Changing a minibinder one side chain at a time

The starting design was a 65-residue helical minibinder, which sat with its second and third helices against a zinc/iron-chelating domain-containing protein from Verrucomicrobiota.

Target, possibly a single domain: MLPLPPIFRARFHSTRASTASVPPPRVKATLPDALCLHCGLCCDGTLFRDVELVPADDASKLRALGLPIPAARVESRPLRFLQPCTALCADLRCRVYSDRPVRCREFECALFKAVAAGKVESTAALKVIRQTRQQAEKVRRLLHELGDSGERVSLARRFKRLKRKFDVGELPDGLDAETAYDRFAELCLAVHELDMRLRTKFHPDPSDG

Starting design: QDIIEKKIERLKETIEQNASPEEFERIKREAVMDIFKELRKNGNFNSQLFDEFLFLFDNIMEKKK

Modelled complex:
Amino acid sequence: MLPLPPIFRARFHSTRASTASVPPPRVKATLPDALCLHCGLCCDGTLFRDVELVPADDASKLRALGLPIPAARVESRPLRFLQPCTALCADLRCRVYSDRPVRCREFECALFKAVAAGKVESTAALKVIRQTRQQAEKVRRLLHELGDSGERVSLARRFKRLKRKFDVGELPDGLDAETAYDRFAELCLAVHELDMRLRTKFHPDPSDG
Amino acid sequence: QDIIEKKIERLKETIEQNASPEEFERIKREAVMDIFKELRKNGNFNSQLFDEFLFLFDNIMEKKK
Repeated sequence: MLPLPPIFRARFHSTRASTASVPPPRVKATLPDALCLHCGLCCDGTLFRDVELVPADDASKLRALGLPIPAARVESRPLRFLQPCTALCADLRCRVYSDRPVRCREFECALFKAVAAGKVESTAALKVIRQTRQQAEKVRRLLHELGDSGERVSLARRFKRLKRKFDVGELPDGLDAETAYDRFAELCLAVHELDMRLRTKFHPDPSDG
Repeated sequence: QDIIEKKIERLKETIEQNASPEEFERIKREAVMDIFKELRKNGNFNSQLFDEFLFLFDNIMEKKK
């Protein structure tokens, strides 16, 4: 997925117009940013597979900050780095926040936009986040139980790799075939449900509804 | 595919008549797992076919009539 989320920078906190009738610019300007501190889905390989750089990005600087950006482009394709992002901290902050790629600064997921527009309350958005993170964790556990240990790539790539193994009959060690296929079916359903949540709650609607 | 579509349509009608949202999700999960086991048992397992089934299942269940 190409778009990078600008979630971490959606609102500036100290800017106010000086007028007598303007309410304090506090909670709404910071609420969407606070949601992302509980989320991480756009950076941890759940929502996206990678981060694509645009010409305005300083790839050399980002690489020096520890992002795994290749030194040269392949066949004129834009530079990119894989998710889970190495700059995503355990507390879900971005280690290189002030130097985030353009796509990261500009992306606002559908849930973020809905809260900012007042269409969804922040507590309801946190529940969606919690449920989606729980579903993503269920997918991770099923992948692990089925022998996939490649946590350095997106959930989509992990799942695709495991599907190929099952399609050619390469089953995980230590499970009988019936158990392996039953567990794989549960994984497929869990991935499907996760994908539905991501598409309906997080990915932008192409028609902008 | 036609047989699968008919099974899903029949299931949708049953669920819409009688199920709470929570019971709907449980019944959906059980039906999907049963269909997967039947596909595997008949030697027709293919992860792409199962993905297409799940996509069809959701389209039929969410279609308003």

The binder's second helix lay along the target's Tyr181, Phe184, Ala185 and Leu189, while its third ran from the target's Lys163 and Asp167 to His192. Nothing was tested at the bench, so all structures and effects on binding here are computed. Each variant was made from the best design so far, which we'll call the parent sequence.

We began with M33L, in the binder's second helix, where methionine rested on the target's Ala185. This variant was predicted to associate as readily as the parent sequence. Leucine only grazed Asp182 and Ala185, suggesting that a close fit here mattered little. Met33 stayed.

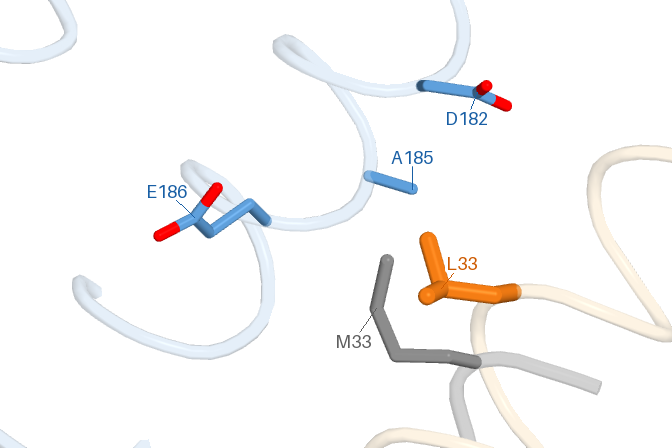
M33L near the target's Asp182, Ala185 and Glu186, with the old side chain gray, the new one orange and target residues blue. Throughout, dashed lines are the polar contacts of just the one model drawn; the description keeps to bonds found in a majority of the models.

Q1M changed the binder's first residue, which had no lasting contact with the target. Per the model, it probably did not alter affinity. Methionine found no partner either, and although the binder's Ser47 and Asp58 lost some packing, that carried no apparent cost. Gln1 stayed.

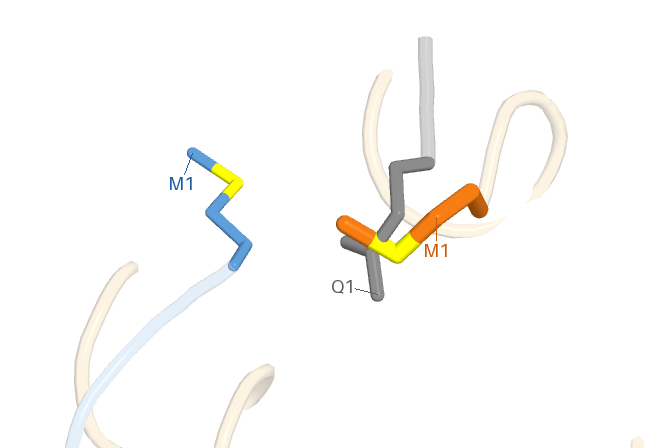
Q1M and the target's Met1, with the old binder laid onto the new pose.

S47P came at the start of the third helix, where serine touched the target's Lys163 and Phe184 and hydrogen-bonded to Asp167 through both backbone and side chain. Predicted affinity decreased, and the variant could not be placed reliably. Proline has neither a hydroxyl nor a backbone NH, so it probably forfeited those bonds. Serine was kept.

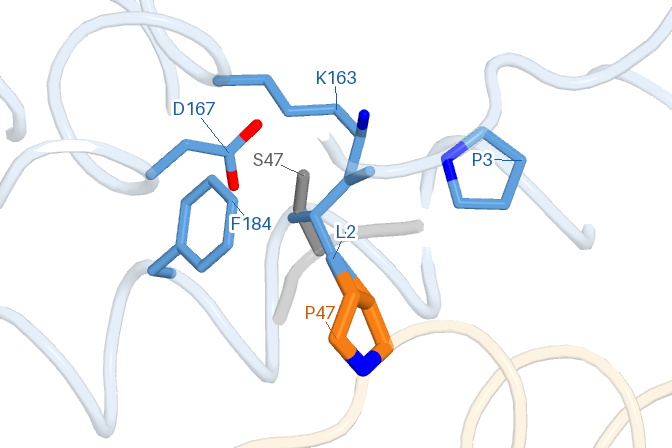
S47P with the target's Lys163, Asp167 and Phe184.

F36W enlarged a second-helix ring that lay against the target's Tyr181, Phe184 and Ala185. The modelled variant associated about as readily as the parent sequence. Tryptophan kept only Ala185, while the binder's Val32 gained Leu189, perhaps in compensation. The change was not adopted.

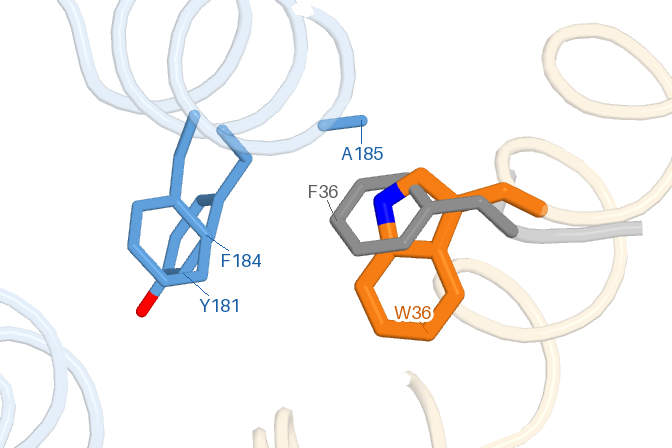
F36W with the target's Tyr181, Phe184 and Ala185.

R29K swapped positive side chains in the second helix, where arginine leaned on the target's Leu189. According to the model, affinity was probably unaltered. Lysine still reached Leu189, and coming near the target's like-charged Lys138 brought no evident penalty. Arg29 remained.

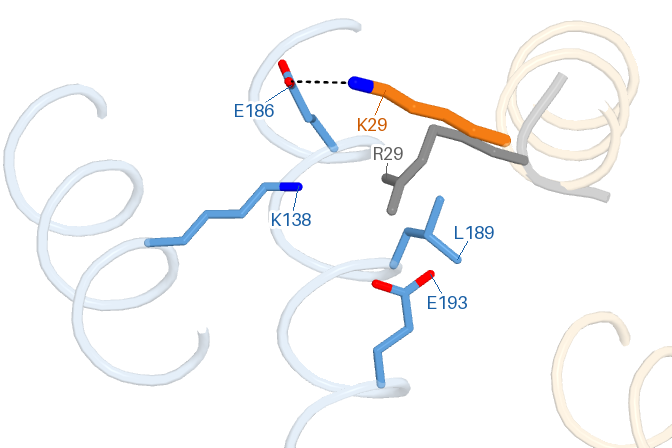
R29K among the target's Lys138, Glu186, Leu189 and Glu193.

N46H altered the loop before the third helix, where asparagine just brushed the target's Asp167. Computed affinity was maintained. Histidine sat more fully against Asp167, but that contact seemed to add little, and Asn46 stayed.

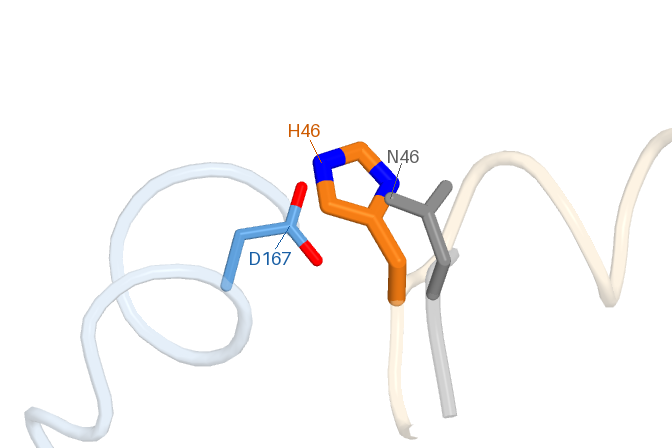
N46H beside the target's Asp167.

R40K shortened a second-helix side chain that lay against the target's Tyr181. The variant was predicted to associate less readily, and its position on the target was uncertain. Arginine's flat guanidinium group can stack on an aromatic ring, which lysine's amine may have failed to reproduce. Arginine was retained.

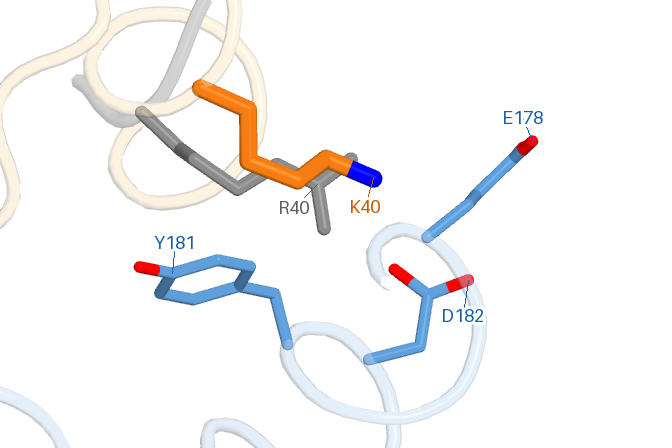
R40K with the target's Glu178, Tyr181 and Asp182.

S47T returned to the serine that bonded to the target's Asp167 and touched Lys163 and Phe184. Per the model, affinity probably did not shift. Threonine preserved all these interactions, and the binder's Val32 picked up Leu189. Set beside proline, this suggested that the hydrogen bonding was what counted. Ser47 stayed.

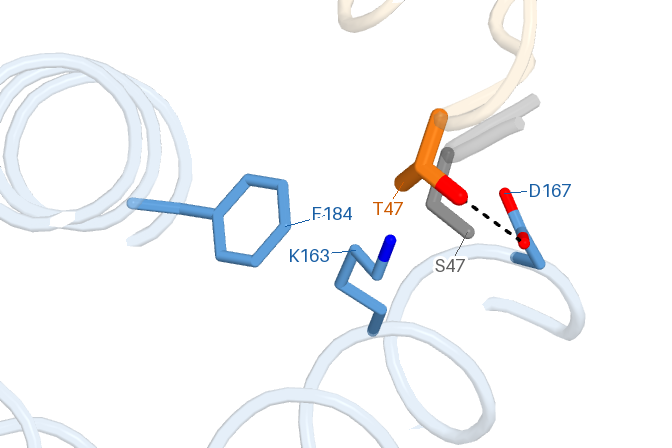
S47T with the target's Lys163, Asp167 and Phe184, the old binder laid onto the new pose.

L54P fell in the middle of the third helix, where leucine met the target's His192. Predicted affinity dropped, and no trustworthy bound arrangement emerged. Proline interrupts a helix's backbone hydrogen bonds, so it probably distorted this part of the binding face. It was discarded.

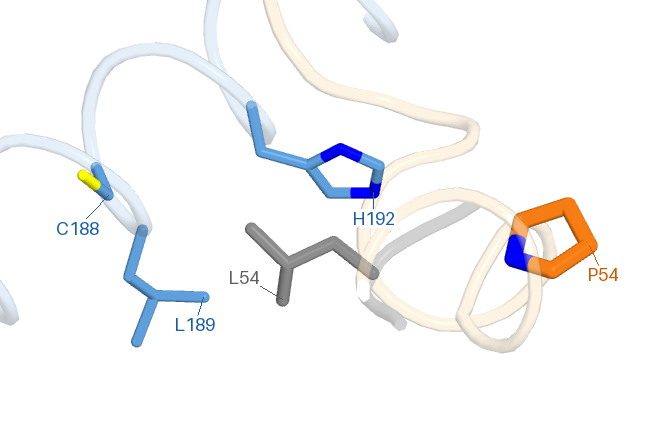
L54P near the target's Cys188, Leu189 and His192, with the variant laid onto the earlier design's pose.

L54F replaced the same leucine, against the target's His192, with an aromatic ring. This variant was predicted to associate far more readily. Phenylalanine reached Cys188 as well as His192. Elsewhere in the binder, Lys28 and Val32 gained Leu189 and Phe57 gained His192, while Phe50 lost Cys188. The broad ring probably filled space that leucine left open, helping both helices settle. This became the parent sequence.

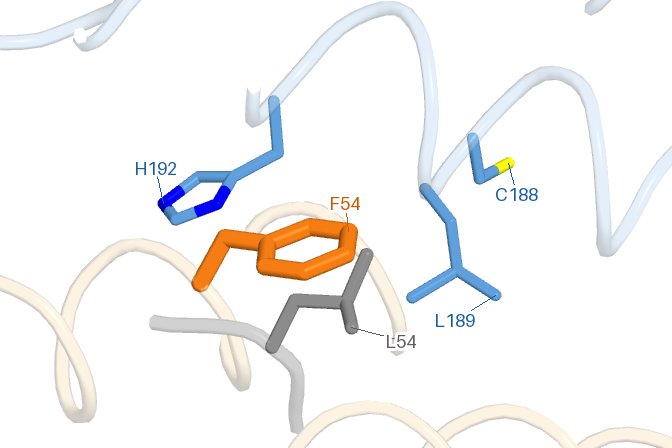
L54F with the target's Cys188, Leu189 and His192.

F54M exchanged that ring, lying on the target's Cys188 and His192, for a flexible chain. In the model, it lowered affinity. Methionine held only His192, and the binder's Phe50 regained Cys188 while Phe57 lost His192. Being hydrophobic was apparently not enough at this position, and Phe54 stayed.

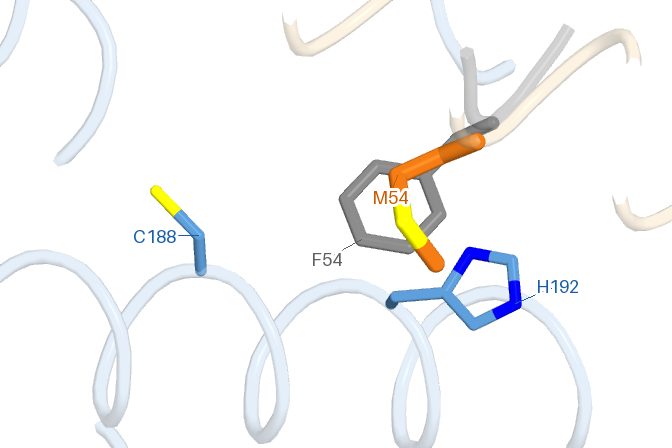
F54M with the target's Cys188 and His192.

F45R put a charge in the binder's loop, where phenylalanine nestled among the target's Phe166, Asp167, Tyr181 and Phe184. Computed affinity decreased. Arginine touched Asp167 and Gly169 and hydrogen-bonded to Tyr181, but left both target phenylalanines, and the binder's Phe36 lost Ala185. A polar bond probably could not repay the lost aromatic packing. Phe45 was kept.

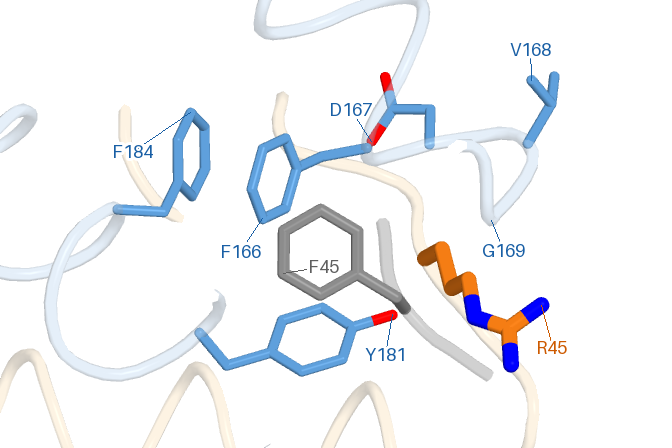
F45R among the target's Phe166, Asp167, Gly169, Tyr181 and Phe184.

N46K revisited the loop asparagine that skimmed the target's Asp167. The variant was expected to associate as readily as the parent sequence. Despite its opposite charge, lysine also only skimmed the aspartate, forming no salt bridge. Asn46 remained.

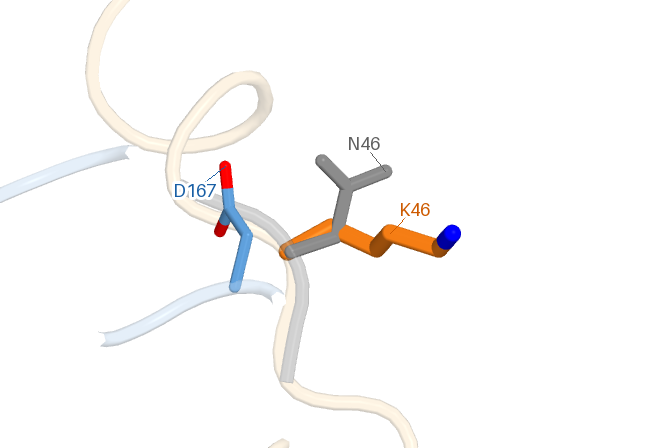
N46K beside the target's Asp167.

K28E reversed a charge in the second helix, where lysine lay along the target's Leu189 and hydrogen-bonded to His192. Per the model, it probably lowered affinity. Glutamate kept a bond to His192 but lost Leu189. Its shorter chain may explain that, and its charge may have suited the target's nearby Glu193 poorly. Lys28 stayed.

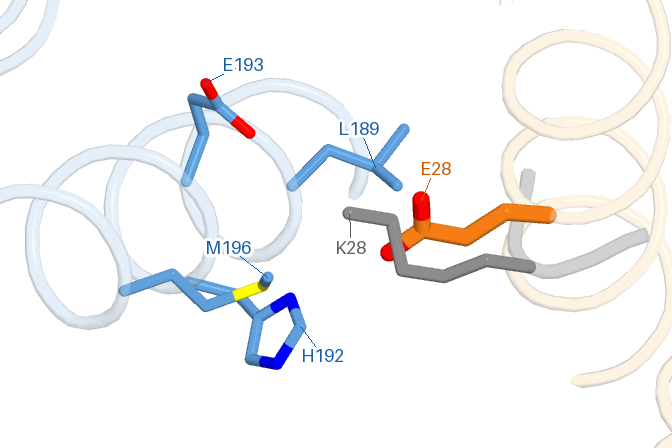
K28E with the target's Leu189, His192, Glu193 and Met196.

E62Q removed a charge late in the third helix, at a residue with no persistent target contact. Predicted affinity was maintained. Glutamine made no stable contact either, and the target's Phe184 merely traded the binder's Phe36 for Ser47. The change was left behind.

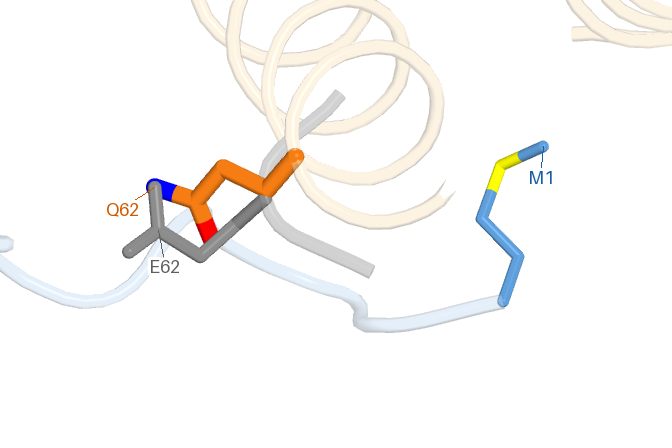
E62Q and the target's Met1.

F55Y added a hydroxyl to a third-helix ring that touched Leu2 and Leu4 in the target's N-terminal loop. The modelled variant associated about as readily as the parent sequence. Tyrosine met Met1 and Leu4 instead, suggesting that this loop could accommodate either ring. Phe55 remained.

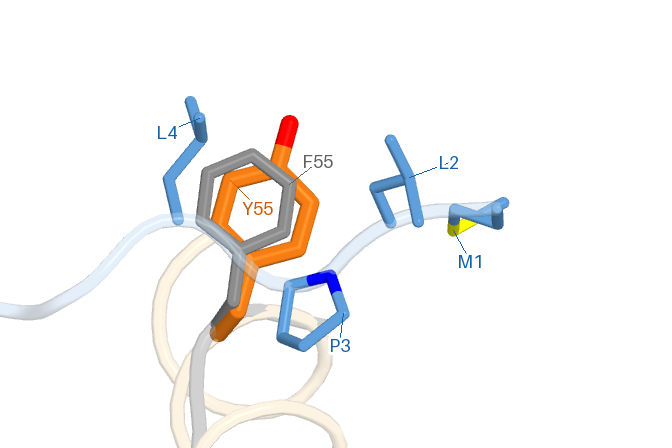
F55Y with the target's Met1, Leu2, Pro3 and Leu4.

F36I put a smaller, branched side chain where phenylalanine contacted the target's Tyr181, Phe184 and Ala185. Per the model, it greatly boosted affinity. Isoleucine kept Tyr181 and Ala185, and the binder's Phe50 now reached Phe184 and Cys188. Trimming position 36 probably made room for that neighbouring ring, which the bulky tryptophan, tried before Phe54 was present, had not done. This variant became the parent sequence.

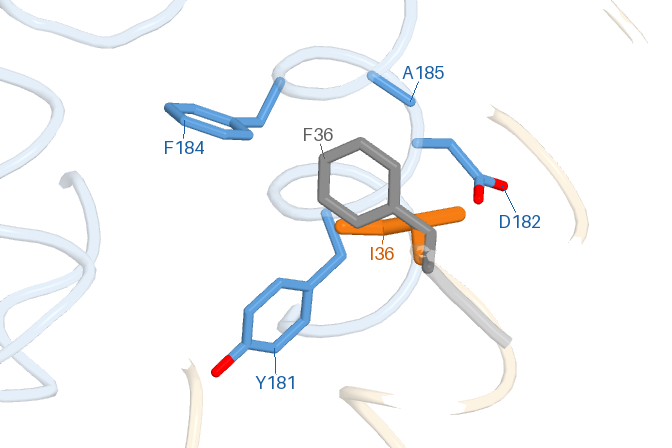
F36I with the target's Tyr181, Asp182, Phe184 and Ala185.

F54L restored the original leucine, where phenylalanine now touched the target's Ile7, Cys188, Leu189 and His192. Predicted affinity fell sharply. Leucine scarcely reached His192, and the binder's Lys28, Met33 and Phe50 lost their packing against Leu189, Glu186 and Phe184, respectively. The ring seemed to support much of the interface even with Ile36 present, so it stayed.

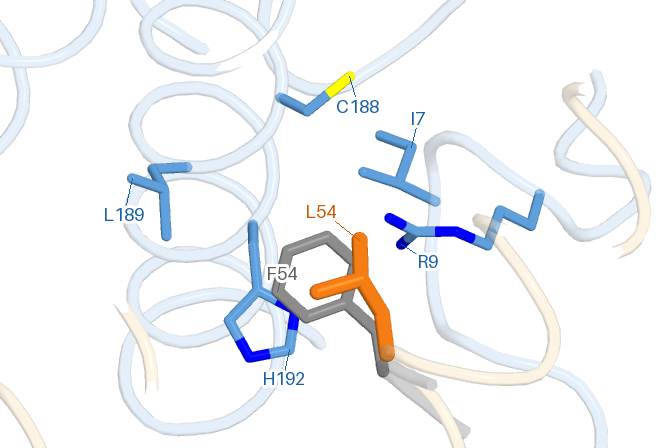
F54L with the target's Ile7, Cys188, Leu189 and His192.

The best design overall therefore carried L54F and F36I. It had a confidently modelled interface and was predicted to bind far better than the starting design.

Final design: QDIIEKKIERLKETIEQNASPEEFERIKREAVMDIIKELRKNGNFNSQLFDEFFFLFDNIMEKKK

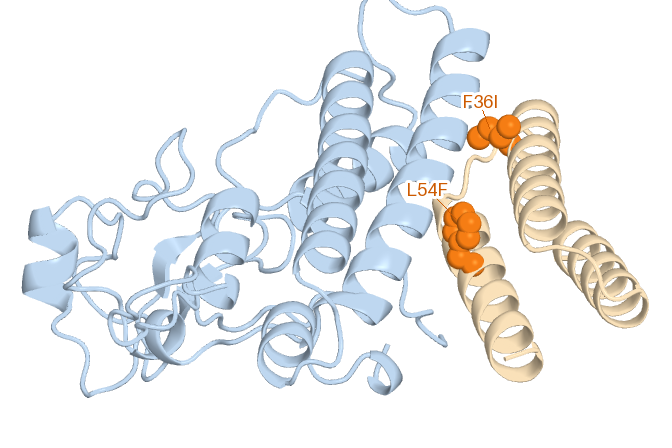
The whole final complex, with the target pale blue, the binder pale orange and the side chains that differ from the start as orange spheres.

So what did this target want? The predictions favored hydrophobic side chains of the right shape along its helix from Tyr181 to His192. On the binder, that meant phenylalanine at 54 against Cys188, Leu189 and His192, compact isoleucine at 36 over Tyr181 and Ala185, and phenylalanine at 45 among Phe166, Tyr181 and Phe184.

Around that core, they favored arginine at 40 against Tyr181, lysine at 28 along Leu189, and serine or threonine at 47 bonding to Asp167. The binder's Asp51 and Asp58 formed salt bridges with Lys163 and Arg199 in the final model, though neither was varied. Binder positions 1, 29, 33, 46, 55 and 62 tolerated the changes tried. The predictions argued against proline at 47 or 54, leucine or methionine in place of the ring at 54, arginine at 45, lysine at 40 and glutamate at 28.